The target is a thioesterase domain-containing protein from Alphaproteobacteria.

Target sequence: MKLGEFTLPISISFGHCDPAAIVFYPNYFRWFDRCFHTFLAERAGGHKAICAQLGAKGIGLIDVKANFPSPAVEGDEMSLVLSIEKWSDKTLTLGYEGKVGDRVVVSGSEIRGLFIQKDGRMRAGEMAPLRALLDPLP

Starting minibinder: MKTIEISGGFFDSFEEAEKNYPEMMKDFGLEPKDYEPSEEQKEEYKLFLEKNRDFFKENIGLPIVAVKITY

The predicted pose of the binder on its target:
């Protein structure tokens, strides 16, 4: 098991699909966010607790990108894998791959930052304390 | 295959986000995205924003500053 990798199983229902009977693509972005928040809960007590500890307003999205190589439909079971791809001084880059069986239905990435409100403005926080919680060395 | 890229930040409003986005990106050590959408892309942005506003606004408060859709 990789410390910087997390898998979330997702059952695709009728309500996730558009009139063409394939997953309505914005749901993939919602599933990325759910996967990340579940990962935070599993590893470090969850987003709210982490933000309180670090003095942050949020571990928020800066950028997200997704490609949809093939459609998914009602009844599919998607395995969504989150990977920590990169730590920089002030950002965290996450990769996502969703598969139904061997078929890739979504591939994406997110760049997230620590948003700290200071002197009436939002400032970028340092990633080292967050990294210590999510991706500690042995 | 459709590629969707979204860029924004944790702001209280779209007006604040648009005003502060370049400085925010530099504060994170990133380059601001700079592109001019076609009229077709602007309509797609409008529909995309309308259908996803509650997700981006409700959870982390990420106002969408730039959206690029590539076909």

All structures and binding changes described here are computational predictions, not laboratory measurements.

## Variant 1

Q: What do I4A and S7E in the binder's first strand do, together with F48S in its second helix?

A: They are expected to hurt greatly. Originally, Ile4 rests against target Tyr25, Phe29 and Phe68, Phe48 also meets Tyr25, and Ser7 hydrogen-bonds to target Ile62 and Asp63. The variant has no reliable placement. Lost hydrophobic bulk may matter, but no substitution is isolated.

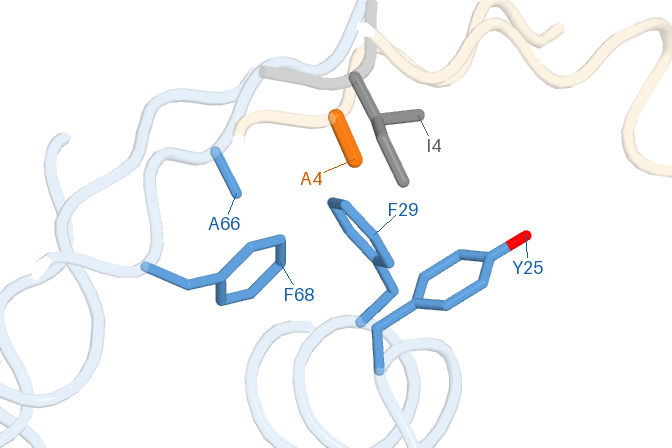
I4A, old side chain gray and new orange, with target Tyr25, Phe29, Ala66 and Phe68 in blue. Here and below, any dashes link polar atoms that lie close in one sampled model; only those that persist from model to model count as bonds in the text.

## Variant 2

Q: How do the loop substitutions F10V and K33T fare with D27Y in the first helix?

A: Predicted binding is much weaker, with no dependable pose. Binder Phe10 starts against target Lys57, Phe115 and Met122, Asp27 forms salt bridges with target Lys90 and Arg123, and Lys33 grazes target Asp63. Lost aromatic packing and lost charge could both contribute.

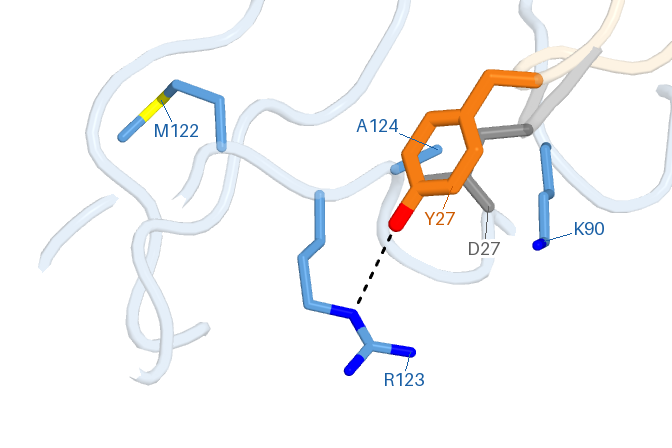
D27Y with target Lys90, Met122, Arg123 and Ala124.

## Variant 3

Q: What happens when L30F puts a ring in the loop after the first helix?

A: It underperforms in silico. Binder Leu30 lies against target Ile62 and Thr91. A rigid ring may fit poorly there, though its position is uncertain.

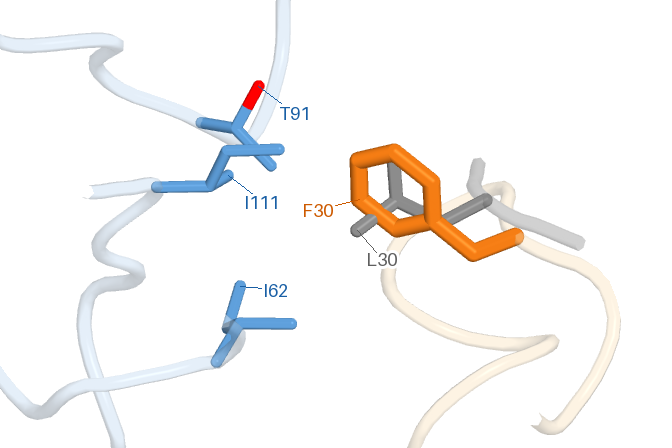
L30F with target Ile62, Thr91 and Ile111.

## Variant 4

Q: What about D27F and F28I in the first helix, plus F55L in the second?

A: The calculation strongly disfavors them and cannot confidently place the binder. Gone are Asp27's charge, the Phe28 ring nestled among target residues including Ile62, Thr91 and Phe115, and the Phe55 ring against target Phe29, Arg30 and Asp33. Their effects cannot be separated here.

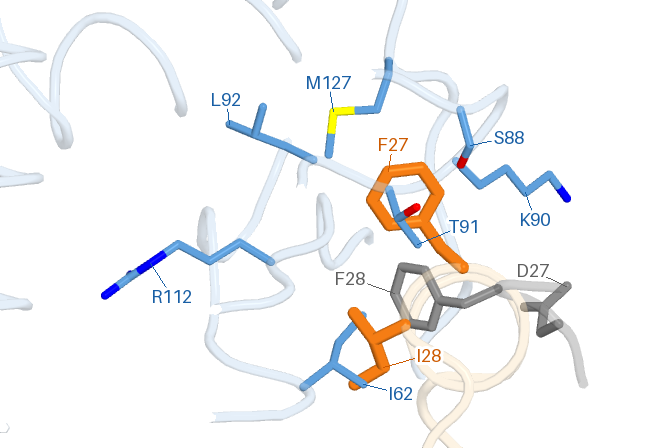
F28I and D27F, laid onto the earlier design's pose, with target Ile62, Lys90, Thr91 and nearby residues.

## Variant 5

Q: How does tyrosine do in the loop, as L30Y?

A: It comes out behind the starting design in the prediction, without a trustworthy pose. Both rings fall short, suggesting that target Ile62 and Thr91 suit the smaller, aliphatic leucine.

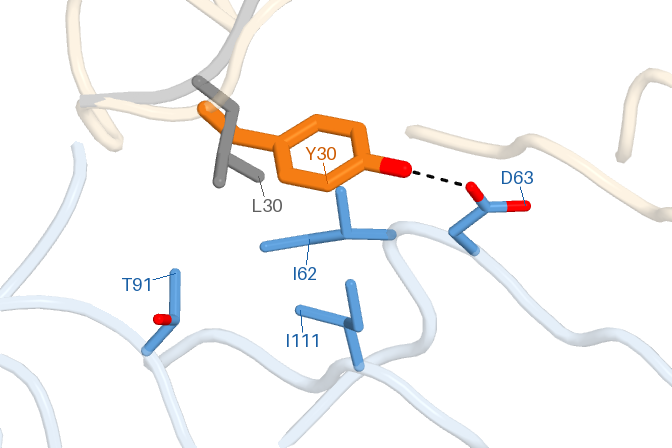
L30Y with target Ile62, Asp63, Thr91 and Ile111.

## Variant 6

Q: What follows from M1T and G8D in loops, with F28S in the first helix?

A: Much weaker binding is predicted, and the placement is uncertain. Beforehand, binder Met1 covers target Asn67, Phe68 and Pro69, and Gly8 makes a backbone hydrogen bond with target Ile62. Serine probably cannot fill Phe28's broad site, though any of the three could be responsible.

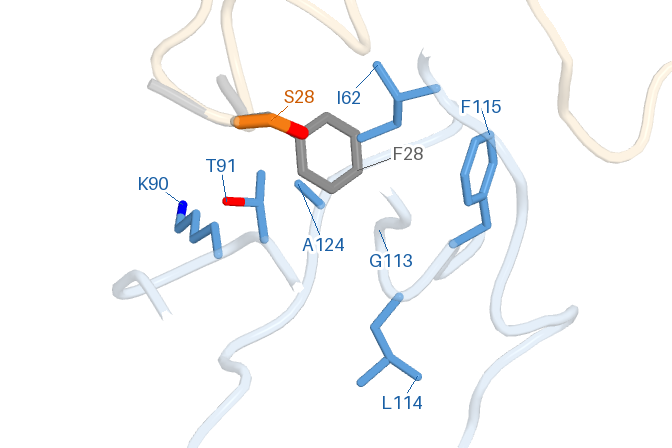
F28S with target residues including Ile62, Thr91, Phe115 and Ala124.

## Variant 7

Q: What does adding a negative charge to the second helix with N59D do?

A: Predicted binding is far stronger, and this becomes the working design. Binder Asn59 only brushes target Asp33, whereas Asp59 forms a salt bridge with target Arg30. The two side chains are similar in size, so charge is the likely cause. Nearby, binder Phe56 and Ile60 gain contact with target Phe29, although Asp27 loses its bridge to target Lys90.

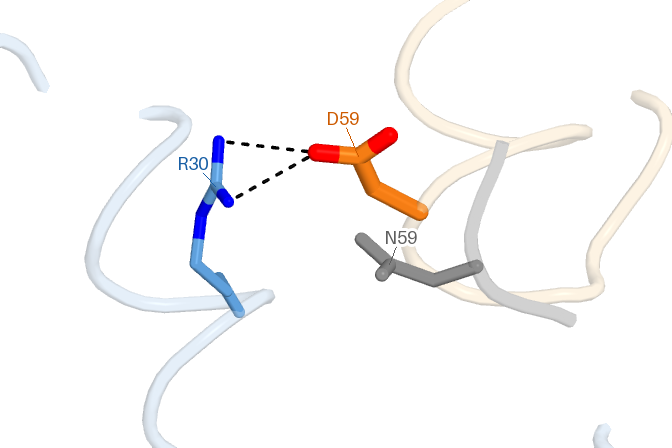
N59D with target Arg30, the old binder laid onto the new pose.

## Variant 8

Q: And reversing a charge near the binder's N-terminus with K2E?

A: This is expected to hurt badly, and no reliable pose emerges. Lys2 only skims target Tyr25, Ala66, Asn67 and Phe68, so its contacts do not explain the large effect.

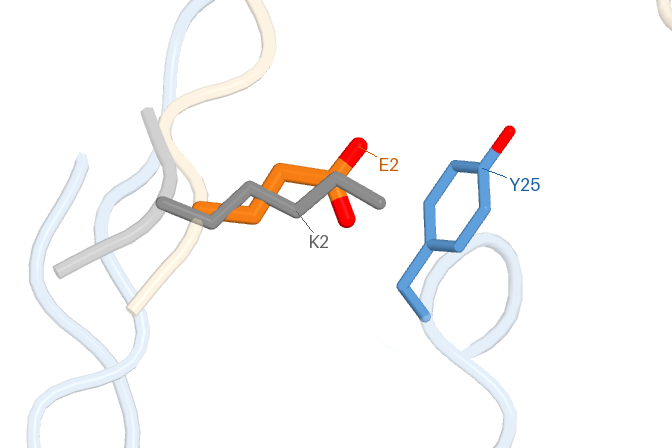
K2E with target Tyr25.

## Variant 9

Q: How does I60W, a larger side chain in the second helix, fare?

A: It falls far behind in the prediction. Ile60 sits against target Phe29 and Arg30, while Trp60 meets target Leu61 instead. Binder Asp59 loses its bridge to Arg30, suggesting that the bulk displaces this part of the helix.

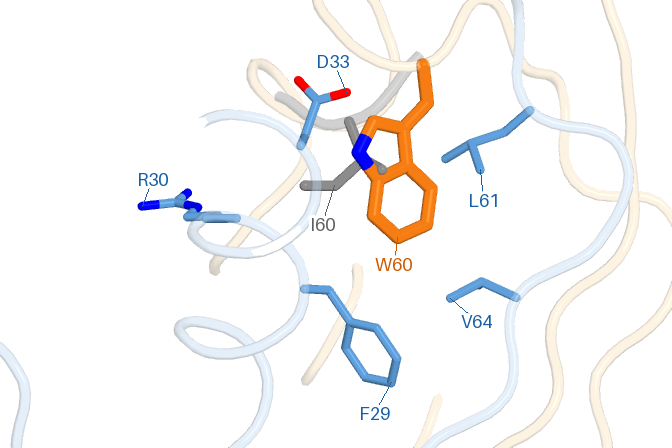
I60W with target Phe29, Arg30, Asp33, Leu61 and Val64.

## Variant 10

Q: What is the effect of M24Y in the first helix?

A: The calculation disfavors it. Met24 leans on target Phe115, but tyrosine keeps no consistent contact. Methionine's flexibility may let it reach where a ring cannot.

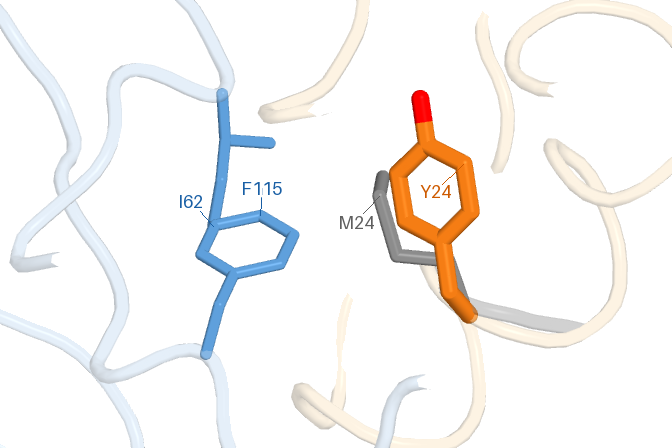
M24Y with target Ile62 and Phe115.

## Variant 11

Q: Does shrinking a second-helix side chain with F55V matter?

A: Predicted binding is about the same, and the working design keeps Phe55. The ring presses on target Pro26 and Arg30, which valine hardly reaches. That packing may be dispensable, or offset by a new hydrogen bond from binder Asn52 to target Tyr25.

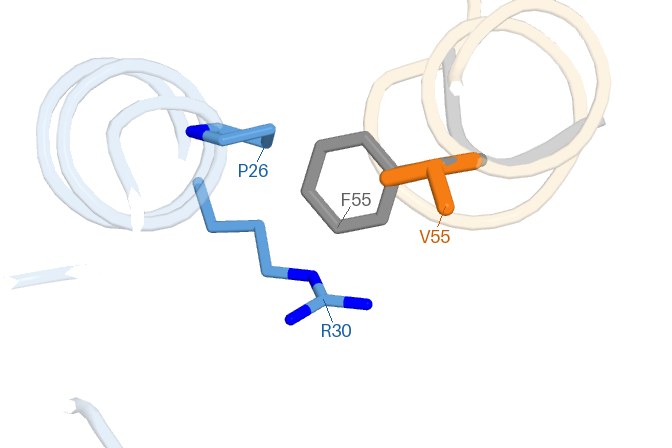
F55V with target Pro26 and Arg30.

## Variant 12

Q: What happens with M25Y and D59N in the helices, plus L62F in a loop?

A: The combination underperforms severely in silico. Binder Tyr25 keeps methionine's contact with target Ile62 and adds a hydrogen bond to target Asp63. However, Asn59 gives up the bridge to target Arg30, and Phe62 loses leucine's hold on target Leu61, Ile62 and Val64. Variant 7 makes D59N the leading suspect.

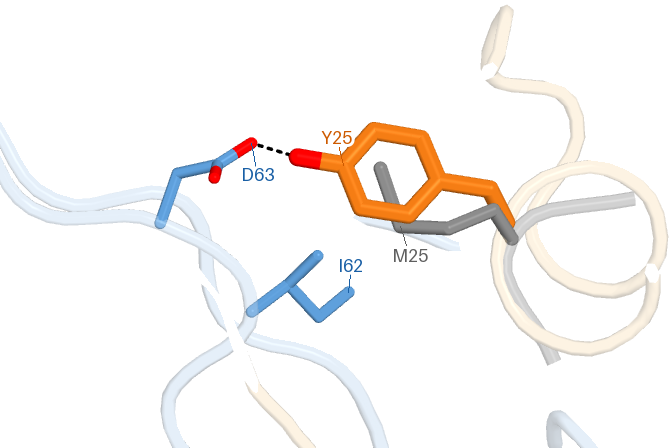
M25Y with target Ile62 and Asp63.

## Variant 13

Q: How does an aromatic residue do in the second helix, as D59Y?

A: It is strongly disfavored by the calculation. Tyr59 still touches target Arg30 but cannot form aspartate's salt bridge, which again suggests that charge matters more than contact alone.

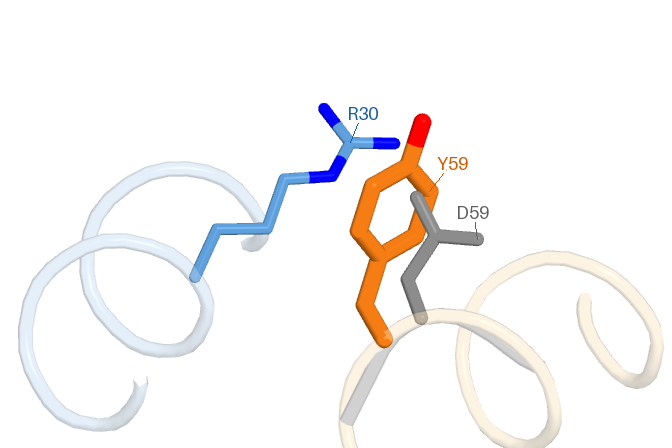
D59Y with target Arg30.

## Variant 14

Q: What does F28V do by itself in the first helix?

A: Predicted binding is far weaker, with no convincing placement. Phe28 spans target Ile62, Lys90, Thr91, Gly113, Leu114, Phe115 and Ala124. Valine is probably too small for this site, consistent with the combinations containing F28I and F28S.

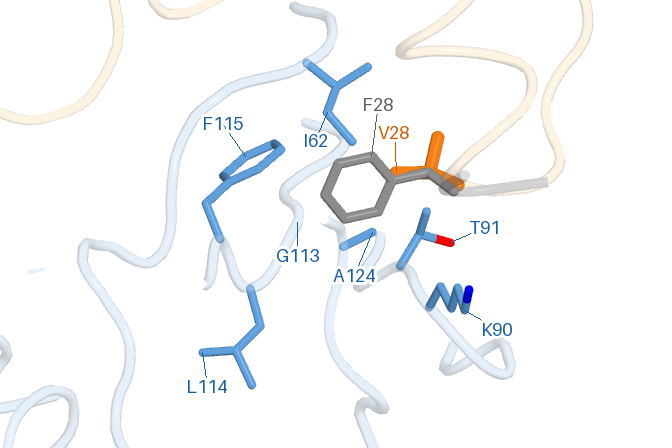
F28V with target residues including Ile62, Thr91, Phe115 and Ala124.

## Variant 15

Q: What comes of moving a side-chain branch in the first strand with I6L?

A: It comes out ahead in the prediction and joins N59D in the working design. Both residues touch target Val64 and hydrogen-bond with its backbone, so local contacts do not explain the gain. Elsewhere, binder Asp27 recovers its bridge to target Lys90.

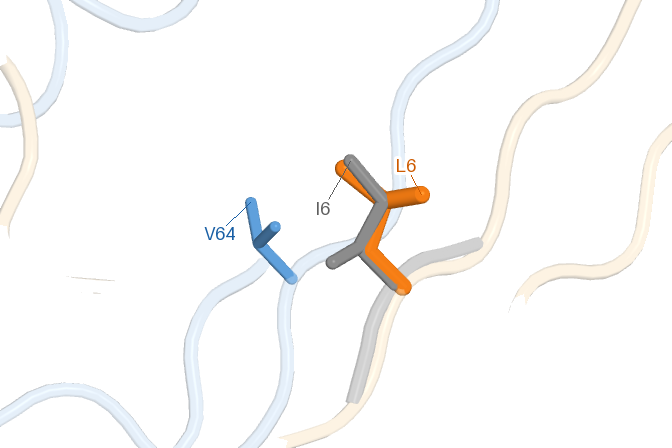
I6L with target Val64.

## Variant 16

Q: How do K2L and L62F in loops fare with N52H in the second helix?

A: Together they outperform the working design in silico, and all are carried forward. Unlike lysine, Leu2 settles against target Tyr25 and Phe68 and pairs with Phe68's backbone. His52 meets target Phe24, where asparagine only grazes Tyr25 and Pro26. Phe62 extends leucine's contact with target Leu61 to Ile62 and Val64. Added nonpolar packing plausibly helps, but no single substitution can take the credit.

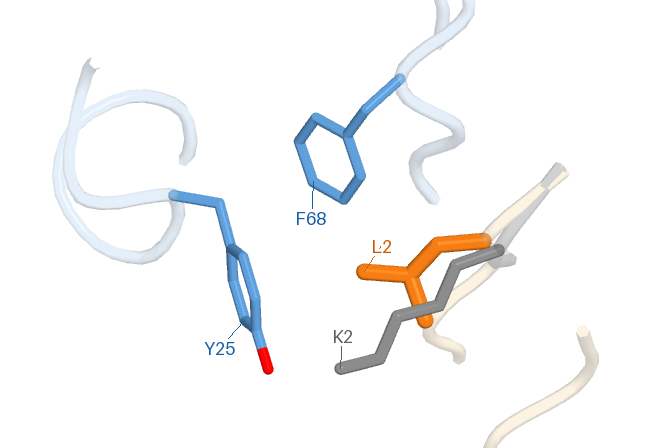
K2L with target Tyr25 and Phe68.

## Variant 17

Q: What does a ring in the first strand, I4F, bring?

A: It is expected to hurt greatly, and the pose becomes unreliable. Ile4 tucks against target Tyr25, Phe29 and Phe68 while its backbone bonds to target Ala66. Phenylalanine may overcrowd this aromatic cluster.

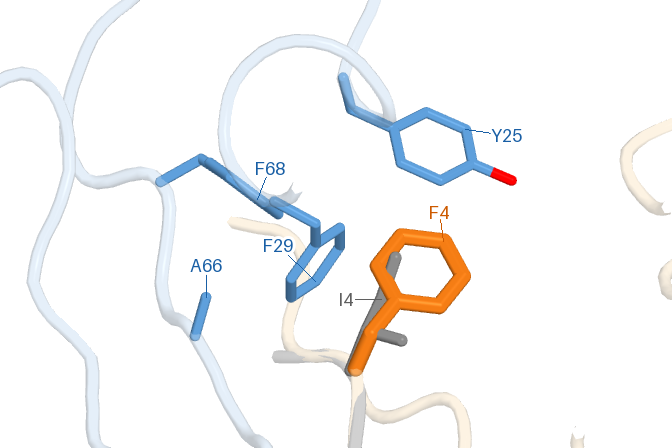
I4F with target Tyr25, Phe29, Ala66 and Phe68.

## Variant 18

Q: And L6W, farther along that strand?

A: The prediction puts it far behind. Trp6 keeps leucine's contacts with target Phe29 and Val64 and adds Leu61. However, binder Ile60 leaves target Phe29 and Arg30, and Asp59 loses its salt bridge. The large ring may push the second helix aside.

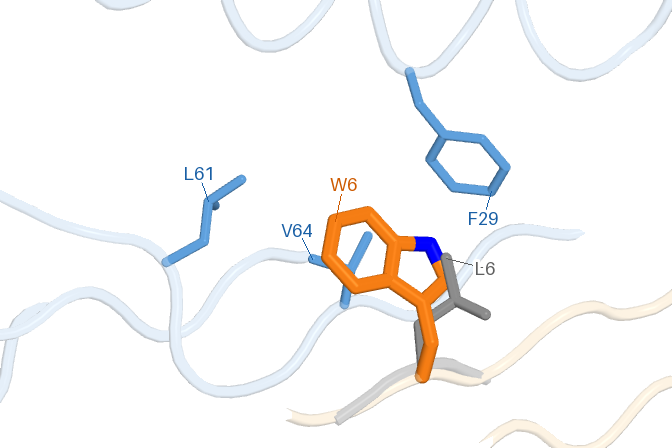
L6W with target Phe29, Leu61 and Val64.

## Variant 19

Q: What does lengthening an acidic side chain in the first helix with D27E do?

A: Predicted binding is essentially unchanged, so Asp27 stays. Glu27 retains the hydrogen bond to target Ala124 and trades packing there for packing and a salt bridge with target Arg123. An added ion pair does not guarantee a gain.

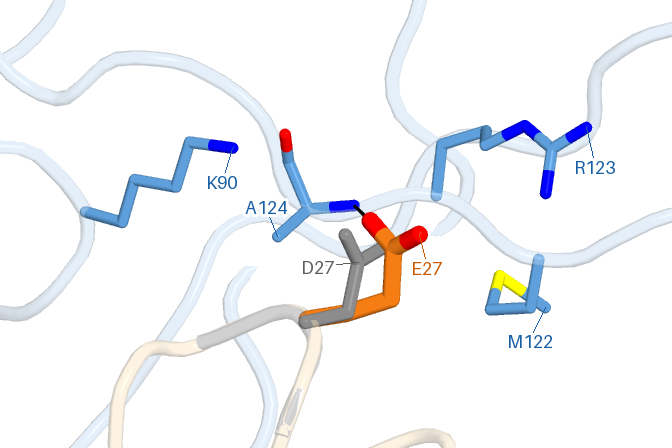
D27E with target Lys90, Met122, Arg123 and Ala124.

## What the predictions favor

The best design carries K2L, I6L, N52H, N59D and L62F. It comes out far ahead of the start in the prediction, with a confidently modelled interface.

Final sequence: MLTIELSGGFFDSFEEAEKNYPEMMKDFGLEPKDYEPSEEQKEEYKLFLEKHRDFFKEDIGFPIVAVKITY

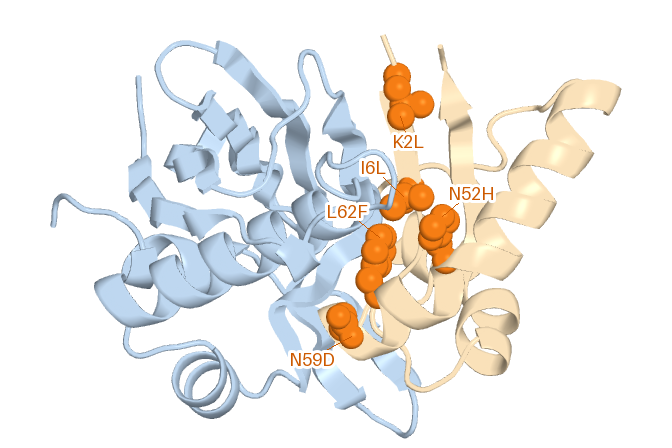
The final complex, target pale blue and binder pale orange, with side chains that differ from the start as orange spheres.

The predictions favor a binder whose residues 2, 4, 6 and 8 pair backbone to backbone with target Phe68, Ala66, Val64 and Ile62. Medium aliphatic side chains suit this stretch: isoleucine at 4 and leucine at 6. Leu2 is favored too, though only as a set with His52 and Phe62.

Around the binder's first helix, they favor Phe28 filling the site between target Ile62 and Phe115, flanked by flexible Met24 and aliphatic Leu30. On the second helix, they favor negatively charged Asp59 facing target Arg30, with Ile60 beside it. Every variant modelled as losing that salt bridge falls far behind.

The calculations disfavor shrinking binder Phe28, removing the charge at 59, glutamate at 2, and the aromatic replacements tried at 4, 6, 24, 30 and 60. Valine at 55 and glutamate at 27 are tolerated but offer no predicted advantage.